# Reading a nanobody interface on a TlpA family reductase

The starting design is a nanobody (VHH) of 121 residues that rests on its target mainly through two loops, CDR2 and CDR3. The target is a TlpA family protein disulfide reductase from an uncultured Campylobacter species, and the sequence used may be just one domain of it. Every structure and outcome here is predicted, and none is measured.

Target sequence: ERTLKIEGNDKPLVLFFYTSGCGACKAQVPALNELQASGNALVIGVLGDGKGLEADAAVAREKGIKFPSVSGANSVKYFETIVGGIFGTPTSVIYDKNGKAVKKLIGLYPKSAFETQLKLMN

Starting nanobody: QVQLVESGGGLVQAGGSLRLSCAASGFTFSLSSFHWYRQAPGKEREWVAAIFILFGLTHYADSVKGRFTISRDNAKNTVYLQMNSLKPEDTAVYYCNVEPFFGARAQYDYWGQGTQVTVSS

Predicted starting complex, target first:
Amino acid sequence: ERTLKIEGNDKPLVLFFYTSGCGACKAQVPALNELQASGNALVIGVLGDGKGLEADAAVAREKGIKFPSVSGANSVKYFETIVGGIFGTPTSVIYDKNGKAVKKLIGLYPKSAFETQLKLMN
Amino acid sequence: QVQLVESGGGLVQAGGSLRLSCAASGFTFSLSSFHWYRQAPGKEREWVAAIFILFGLTHYADSVKGRFTISRDNAKNTVYLQMNSLKPEDTAVYYCNVEPFFGARAQYDYWGQGTQVTVSS
């Protein structure tokens, strides 16, 4: 629906929606860390139950997250709205290089599921 | 050190316009969101608008949609709030707030000192 264009960026984007007490979210993190490190996609986390940036950084540390996240209530509400709602975590929304949403993965997925979507884009 | 310098407040008649600026330094501008809040005397602080610098994406409180526009100038590390069709109800101290994106390291948001906007009838 809405595009998420980044000035000067032509990489796909993955928005990763998670919460603090979510074990499946923690299990998803290694695949997303690898995607970010490879340079094949930009990964941005959206922490749905943030308690303030200091506490939220501790959540990211506990889950082993190596990509940037947002957690402010207004920011989270905005991202949840533009992806058409989040009804469970983890949820990953994949955008192509033109900022169009191409896939919404609800639940835990292997890295290969993300790689398949990235290959289909080019 | 992080600094947020707000400017552009003042006295304006109802129906008029003002442009607020928030000049930022001391952090990675692109990996942040900027917010405007306002607080009228005797009221709680109210969120007004936000921009995600990386995306240029904006969103607004219902009370200001269509009248206010938040924008950015990446070259100047500056965020603006263009306020049109001002009403006496918009009278408040306006605060710039930056929320850096966070990772595993401790991170903090930052606030400017505020700038007064007064809208007279």
């Amino acid at each position: 629906e809405r595009t998420l264009k980044i000035e000067g960026n032509d990489k796909p984007l993955v928005l990763f929606f998670y919460t603090s007490g979510c074990g499946a979210c923690k299990a998803q993190v290694p695949a997303l860390n690898e995607l970010q490190a490879s340079g094949n996609a930009l990964v941005i986390g959206v922490l749905g139950d943030g308690k303030g940036l200091e506490a939220d950084a501790a959540v990211a540390r506990e889950k082993g997250i190596k990509f940037p996240s947002v957690s402010g209530a207004n920011s989270v509400k905005y991202f949840e709205t533009i992806v058409g709602g989040i009804f469970g975590t983890p949820t990953s929304v994949i955008y192509d290089k033109n900022g169009k949403a191409v896939k919404k993965l609800i639940g835990l997925y292997p890295k290969s599921a993300f790689e398949t979507q990235l290959k289909l884009m080019n | 050190q992080v600094q947020l310098v707000e400017s552009g407040g003042g006295l304006v008649q109802a129906g008029g316009s003002l442009r607020l600026s928030c000049a930022a330094s001391g952090f990675t501008f692109s990996l942040s969101s900027f917010h405007w809040y306002r607080q009228a005397p005797g009221k709680e602080r109210e969120w007004v608008a936000a921009i995600f610098i990386l995306f240029g994406l904006t969103h607004y409180a219902d009370s200001v949609k269509g009248r206010f526009t938040i924008s950015r100038d990446n070259a100047k590390n500056t965020v603006y709030l263009q306020m049109n069709s001002l009403k006496p109800e918009d009278t408040a101290v306006y605060y710039c707030n930056v929320e850096p994106f966070f990772g595993a390291r401790a991170q903090y948001d930052y606030w400017g000192q505020g700038t007064q906007v007064t809208v007279s009838s």

Residues are numbered sequentially along each chain, not by an antibody scheme. Target residues are always identified as such, and all others belong to the binder.

In CDR2, Phe55 lies among the target's Leu4, Ile6, Leu13, Ile44 and Phe79. Around it, Phe52, Leu57 and His59 meet the target helix that carries Asn74, Ser75, Tyr78 and Phe79, while Leu54 touches target Ile6. In CDR3, Phe101 rests against the target's Ile44, Pro68 and Val70, and Phe102 fits between a helix and the loop formed by target Ser69 to Ser71. The framework contributes Trp47 against target Asn74 and a salt bridge from Arg72 to target Glu7.

Each new design is built from, and compared with, the best one so far, called the reference.

## The aromatic residues of CDR2 and CDR3

What happens when p.Phe55Leu, p.Phe101His and p.Gln107Asn are made together? The design comes out far behind in the prediction, and the starting sequence remains the reference.

The nanobody can no longer be placed reliably, so its new contacts are unknown. Leucine offers less surface to the hydrophobic group around Phe55, and histidine brings polar atoms to the nonpolar site of Phe101. Asparagine shortens a residue that touched target Leu53 and made a backbone hydrogen bond with target Glu54. Any of these could contribute, and this design cannot separate them.

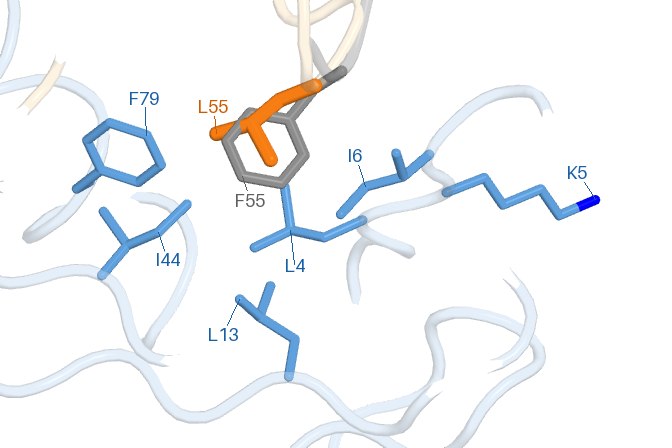
The p.Phe55Leu replacement, overlaid on the reference pose near target Leu4, Ile6, Leu13, Ile44 and Phe79, with the old side chain in gray, the new one in orange and target residues in blue. Dashes in these pictures mark polar contacts in a single prediction; some don't hold up in repeat predictions, and the text doesn't count them.

How does the design fare with p.Phe102Tyr in CDR3? The modelled interaction gets much weaker, and the replacement is dropped.

Phe102 touches the target's Leu47, Leu53, Asp56, Ala57, Ala60 and Ser69 to Ser71, and its backbone bonds to that of target Ser69. Tyrosine keeps most of this and adds a hydrogen bond to target Ser71, but loses both leucines. Gln107 also loses its contacts, and Phe55 parts from target Ile44. The hydroxyl probably shifts the ring out of a snug hydrophobic fit, at a cost the new bond does not repay.

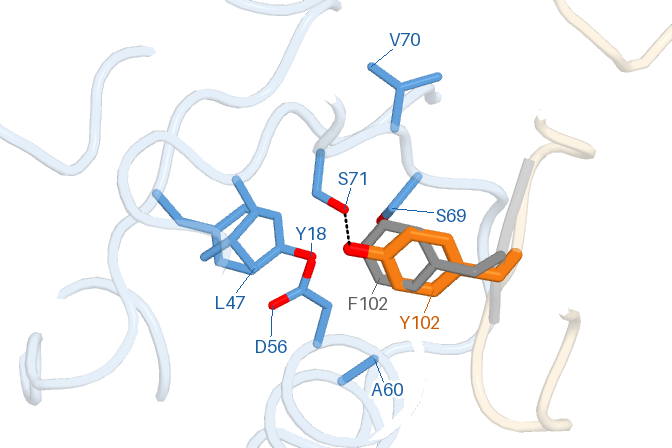
The p.Phe102Tyr replacement with target Tyr18, Leu47, Asp56, Ala60 and Ser69 to Ser71.

What does p.Phe55Trp do in CDR2? The prediction puts it about level with the reference, so Phe55 stays.

Tryptophan reaches the same target residues as phenylalanine: Leu4, Ile6, Leu13, Ile44 and Phe79. Elsewhere, the salt bridge between Arg72 and target Glu7 disappears. The site seems to have room for a larger aromatic ring, although the extra bulk finds no new partner.

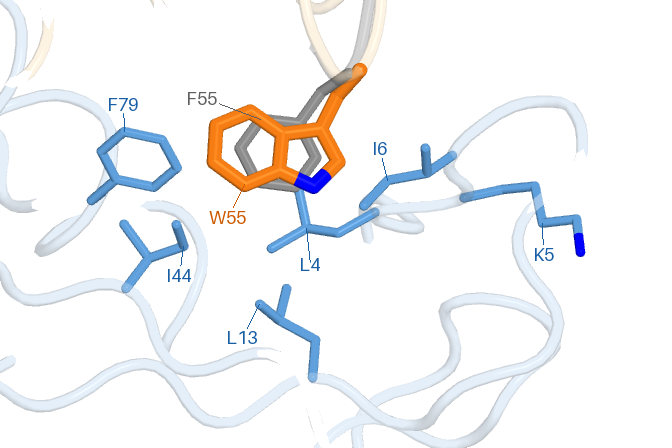
The p.Phe55Trp replacement among target Leu4, Ile6, Leu13, Ile44 and Phe79.

## CDR2 and the surface around target Tyr78

Where does p.Leu57Ser leave the design? It comes out ahead in the prediction and becomes the reference.

Leu57 lay against the target's Leu4 and Tyr78. Serine gives up the leucine, but stays against the tyrosine and forms a hydrogen bond with it. In CDR3, Glu99 gains hydrogen bonds to target Ser75 and the backbone of target Gly72. A small polar residue may suit this spot both by pairing with the tyrosine and by letting the nanobody settle a little differently.

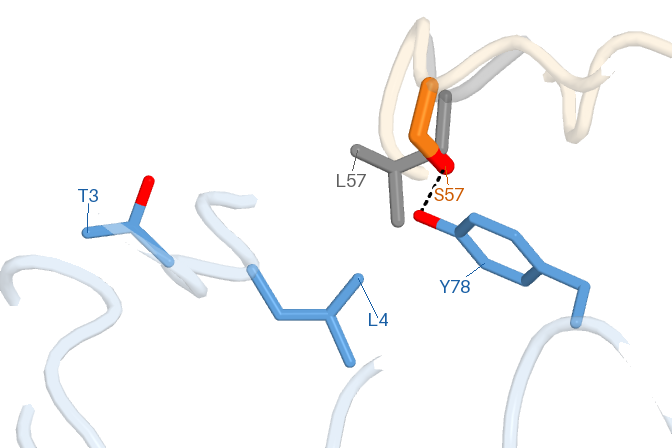
The p.Leu57Ser replacement beside target Thr3, Leu4 and Tyr78.

With Ser57 in place, what is the effect of p.Phe55Tyr? The design falls far behind in the prediction, and phenylalanine is retained.

No dependable binding arrangement emerges, so the explanation has to come from the old contacts, which are all with hydrophobic side chains. Size alone is an unlikely cause, since tryptophan was tolerated. More plausibly, the hydroxyl at the tip of the ring would be buried without a hydrogen-bonding partner.

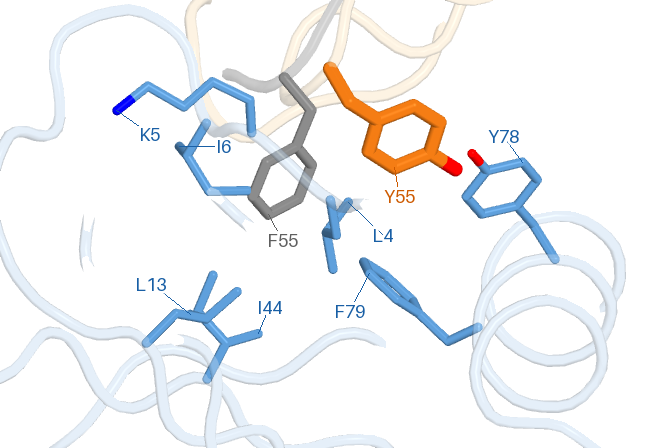
The p.Phe55Tyr replacement with target Leu4, Ile6, Leu13, Ile44, Tyr78 and Phe79.

And what follows from p.His59Tyr, further along CDR2? The modelled interaction gets stronger, making this design the new reference.

In the preceding reference, His59 touches only target Tyr78. Tyrosine keeps that contact and extends to target Lys77. Its larger ring can lie along the hydrocarbon part of a lysine side chain, which may explain the gain. The design advances even though Arg72 loses its salt bridge to target Glu7.

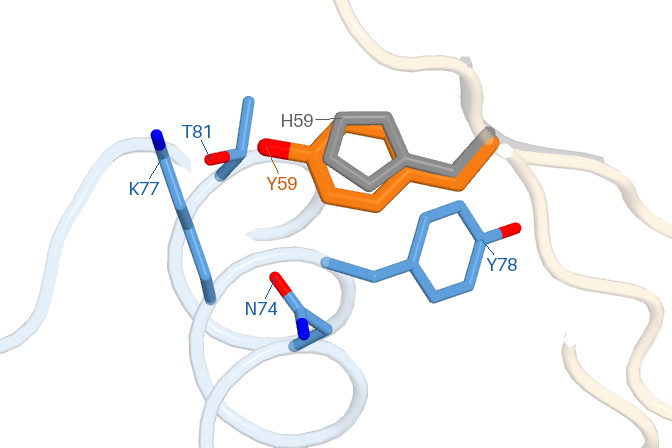
The p.His59Tyr replacement next to target Asn74, Lys77, Tyr78 and Thr81.

## CDR3 near target Ala57 and Arg61

How does p.Ala104Ser compare? The modelled interaction is essentially unchanged, and the reference keeps its alanine.

Both residues rest against target Arg61. With serine, the binder's backbone also forms a hydrogen bond to that arginine. The starting design had such a bond with alanine, however, so it does not require the new hydroxyl. Either small side chain appears to fit.

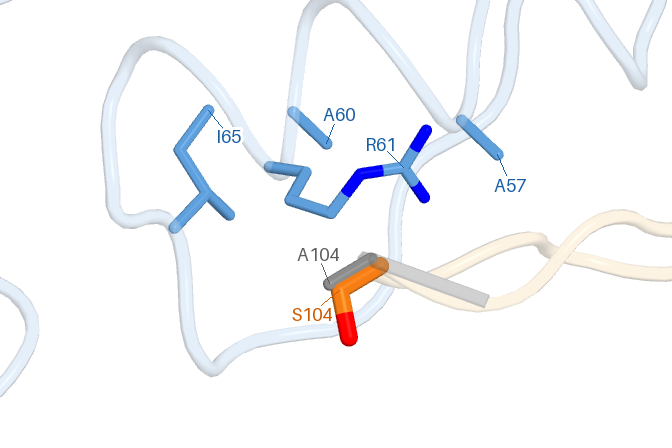
The p.Ala104Ser replacement near target Ala57, Ala60, Arg61 and Ile65.

What about p.Arg105Leu, one position along? The prediction shows no real difference, and Arg105 remains.

Arginine only grazes target Ala57, and the same is true of leucine. Exchanging a charged side chain for a hydrophobic one is a big chemical change, but it probably matters little where neither engages the target.

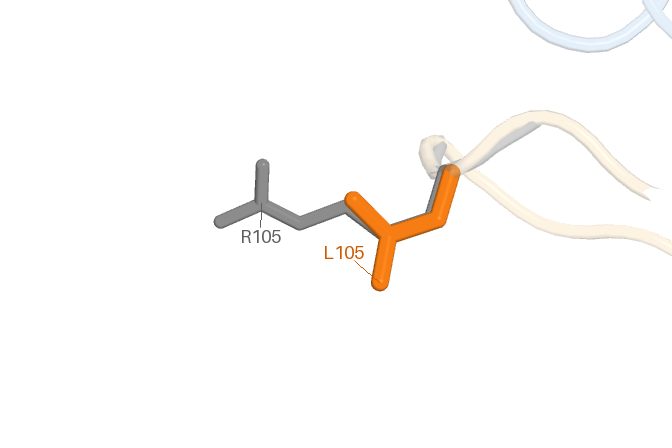
The p.Arg105Leu replacement, with no target residue close enough to be drawn.

## Across both loops

What results from combining p.Leu54Ile, p.Ser57Thr and p.Ala104Ser? This design moves ahead in the prediction, and all three replacements enter the reference.

Ile54 keeps the contact with target Ile6 and adds a hydrogen bond between its backbone and that of target Glu7. The Arg72 salt bridge to that same target glutamate returns. Thr57 preserves the hydrogen bond to target Tyr78, though it no longer nestles against that residue, and Ser104 again shows the backbone bond to target Arg61.

Isoleucine and threonine both branch close to the backbone and might steady CDR2. Since Ser104 made no difference alone, the CDR2 pair is a plausible source of the gain, but no single replacement can be credited.

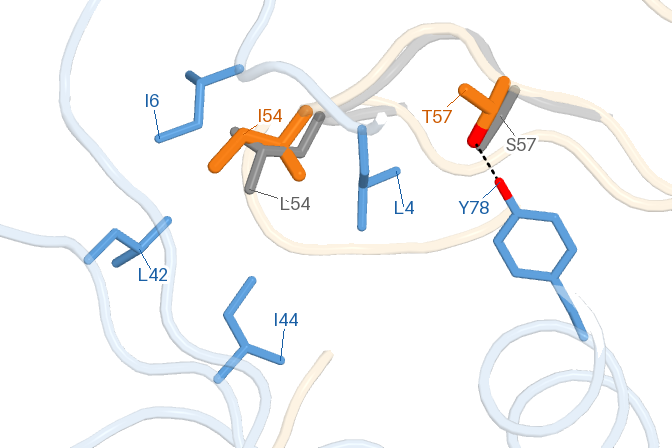
The p.Leu54Ile and p.Ser57Thr replacements with target Leu4, Ile6, Leu42, Ile44 and Tyr78.

What does the prediction make of p.Phe102Leu? The modelled interaction gets weaker, so Phe102 is kept.

Leucine preserves the backbone bond to target Ser69 and still touches the target's Leu53, Asp56, Ala57 and Ser71. It no longer reaches target Leu47, Ala60 or Val70, and Ser104 loses its hold on target Arg61. The smaller side chain seems to underfill the pocket. Together with the tyrosine result, this suggests that the site needs both the reach of a ring and a nonpolar tip.

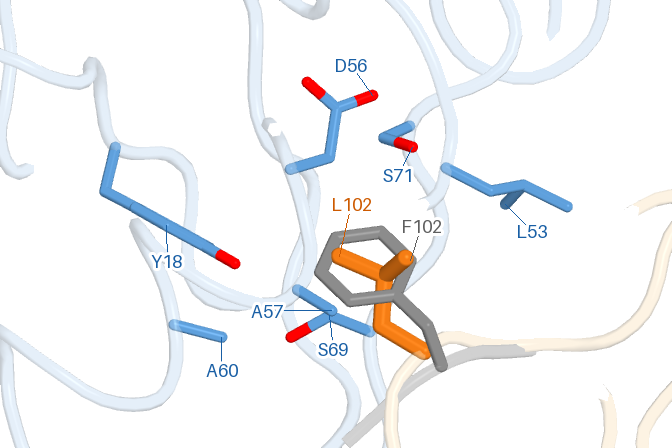
The p.Phe102Leu replacement with target Tyr18, Leu53, Asp56, Ala57, Ala60, Ser69 and Ser71.

## The surface around target Ser75 and Phe79

How does p.Phe52Met in CDR2 turn out? It comes out behind by a wide margin in the prediction and is not carried forward.

In the reference, Phe52 lies against the target's Ser75, Tyr78 and Phe79. Methionine keeps the serine and phenylalanine but loses the tyrosine. Its neighbors suffer too: Ile54 loses its backbone bond to target Glu7, Thr57 its bond to target Tyr78, and Tyr59 its contact with target Lys77. A rigid ring may brace the whole loop in a way that a flexible chain cannot.

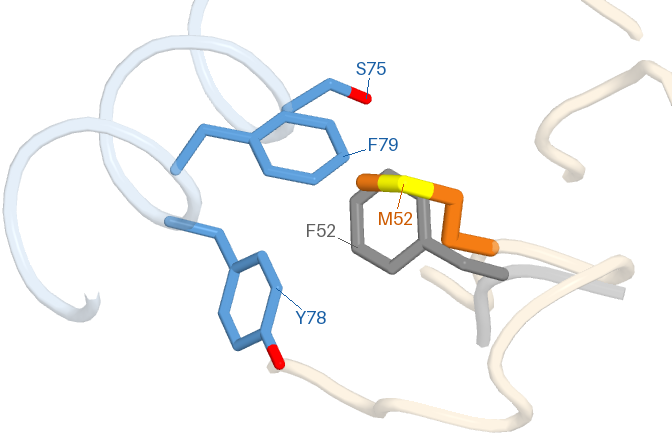
The p.Phe52Met replacement facing target Ser75, Tyr78 and Phe79.

What happens with p.Ser33Gln in CDR1? The design lands far behind in the prediction, leaving the reference as it is.

Ser33 only brushes target Ser75, and with glutamine the position of the nanobody becomes uncertain. So light a contact does not explain the loss. One possibility is crowding, because a residue that contributes little can still occupy a space too tight for a longer side chain.

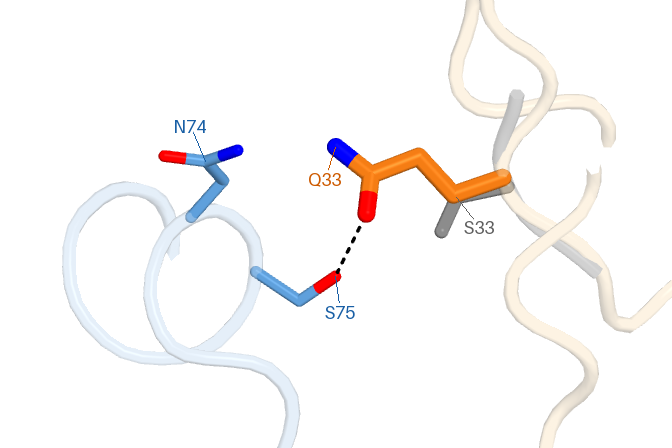
The p.Ser33Gln replacement near target Asn74 and Ser75.

What is the joint effect of p.Phe55Ile, p.Tyr59Arg and p.Gly103Ser? The prediction places this design far behind, and none of the three is adopted.

The complex has no trustworthy geometry from which to read new contacts. Isoleucine removes the ring from the hydrophobic group around Phe55. Arginine puts a positive charge where Tyr59 lay against target Lys77 and Tyr78. Serine adds a side chain where Gly103 skimmed the target's Ala57 and Ala60. Each could be costly, but their shares are unknown.

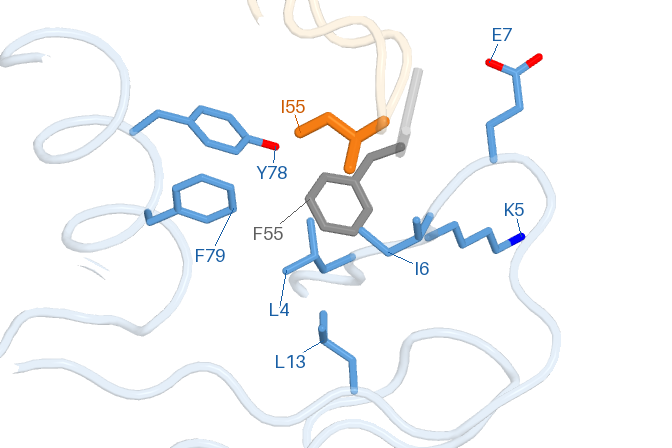
The p.Phe55Ile replacement with target Leu4, Ile6, Glu7, Leu13, Tyr78 and Phe79.

Where does p.Phe52Gly stand against the reference? It trails by a long way in the prediction, and Phe52 stays.

Here too, the nanobody has no well-defined position on the target. Glycine removes the entire side chain that met target Ser75, Tyr78 and Phe79, and it makes the backbone more flexible. As with methionine, the result fits the idea that the ring supports CDR2 against this helix.

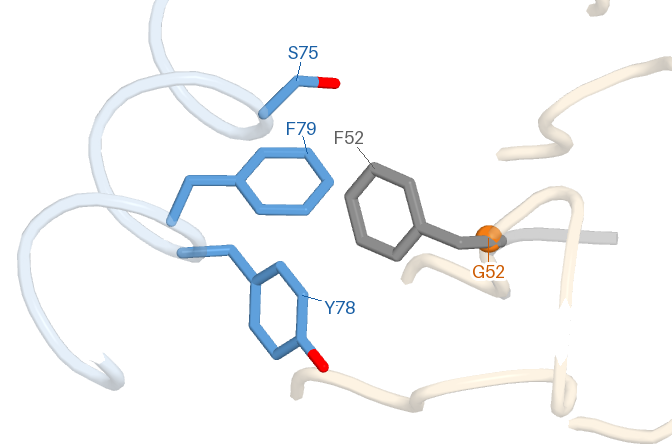
The p.Phe52Gly replacement, overlaid on the reference pose beside target Ser75, Tyr78 and Phe79.

What does p.Phe55Leu do on its own? The design comes out far behind in the prediction, and the reference is unchanged.

Leucine yields no convincing placement of the nanobody, whereas Phe55 spans the target's Leu4, Ile6, Leu13, Ile44 and Phe79. Hydrophobicity alone appears insufficient, and the site probably needs a broad, flat ring. This replacement could therefore account for the first design's result, although that design had a different background and its other two replacements were never tested alone.

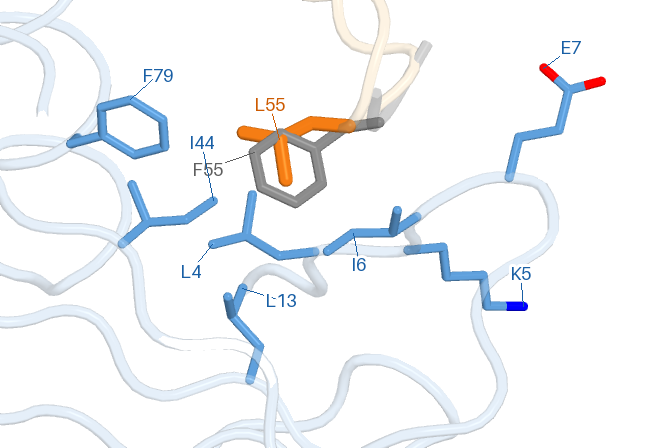
The p.Phe55Leu replacement among target Leu4, Ile6, Glu7, Leu13, Ile44 and Phe79.

## The whole interface

The best design overall carries p.Leu54Ile, p.Leu57Thr, p.His59Tyr and p.Ala104Ser. It comes out far ahead of the starting design in the prediction, and its interface is modelled with confidence.

Final nanobody: QVQLVESGGGLVQAGGSLRLSCAASGFTFSLSSFHWYRQAPGKEREWVAAIFIIFGTTYYADSVKGRFTISRDNAKNTVYLQMNSLKPEDTAVYYCNVEPFFGSRAQYDYWGQGTQVTVSS

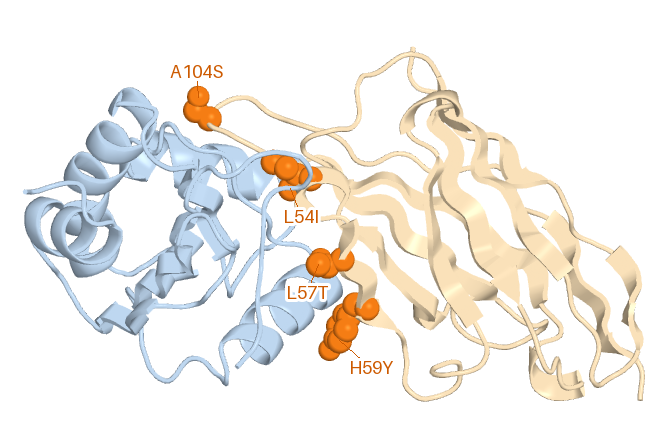
The final complex, with the target in pale blue, the binder in pale orange and the side chains that differ from the start as orange spheres.

The predictions favor a binder anchored by three aromatic rings. Phe52 covers the target's Ser75, Tyr78 and Phe79, and Phe102 fills the pocket between target Leu47, Leu53, Ala60 and Val70. Position 55 meets the hydrophobic group around target Leu13 and Ile44, where tryptophan does about as well as phenylalanine. Phe101 also sits in the interface, but its importance was never isolated.

Around these anchors, the predictions favor a small hydroxyl-bearing residue at 57 to bond with target Tyr78, and tyrosine at 59 to reach target Lys77. Isoleucine at 54 belongs to the best combination, without separate evidence of its own. Position 104 accepts alanine or serine, and 105 accepts arginine or leucine.

The changes to avoid, according to the predictions, are removing the ring at 52, 55 or 102, giving it a hydroxyl at 55 or 102, and lengthening Ser33 to glutamine.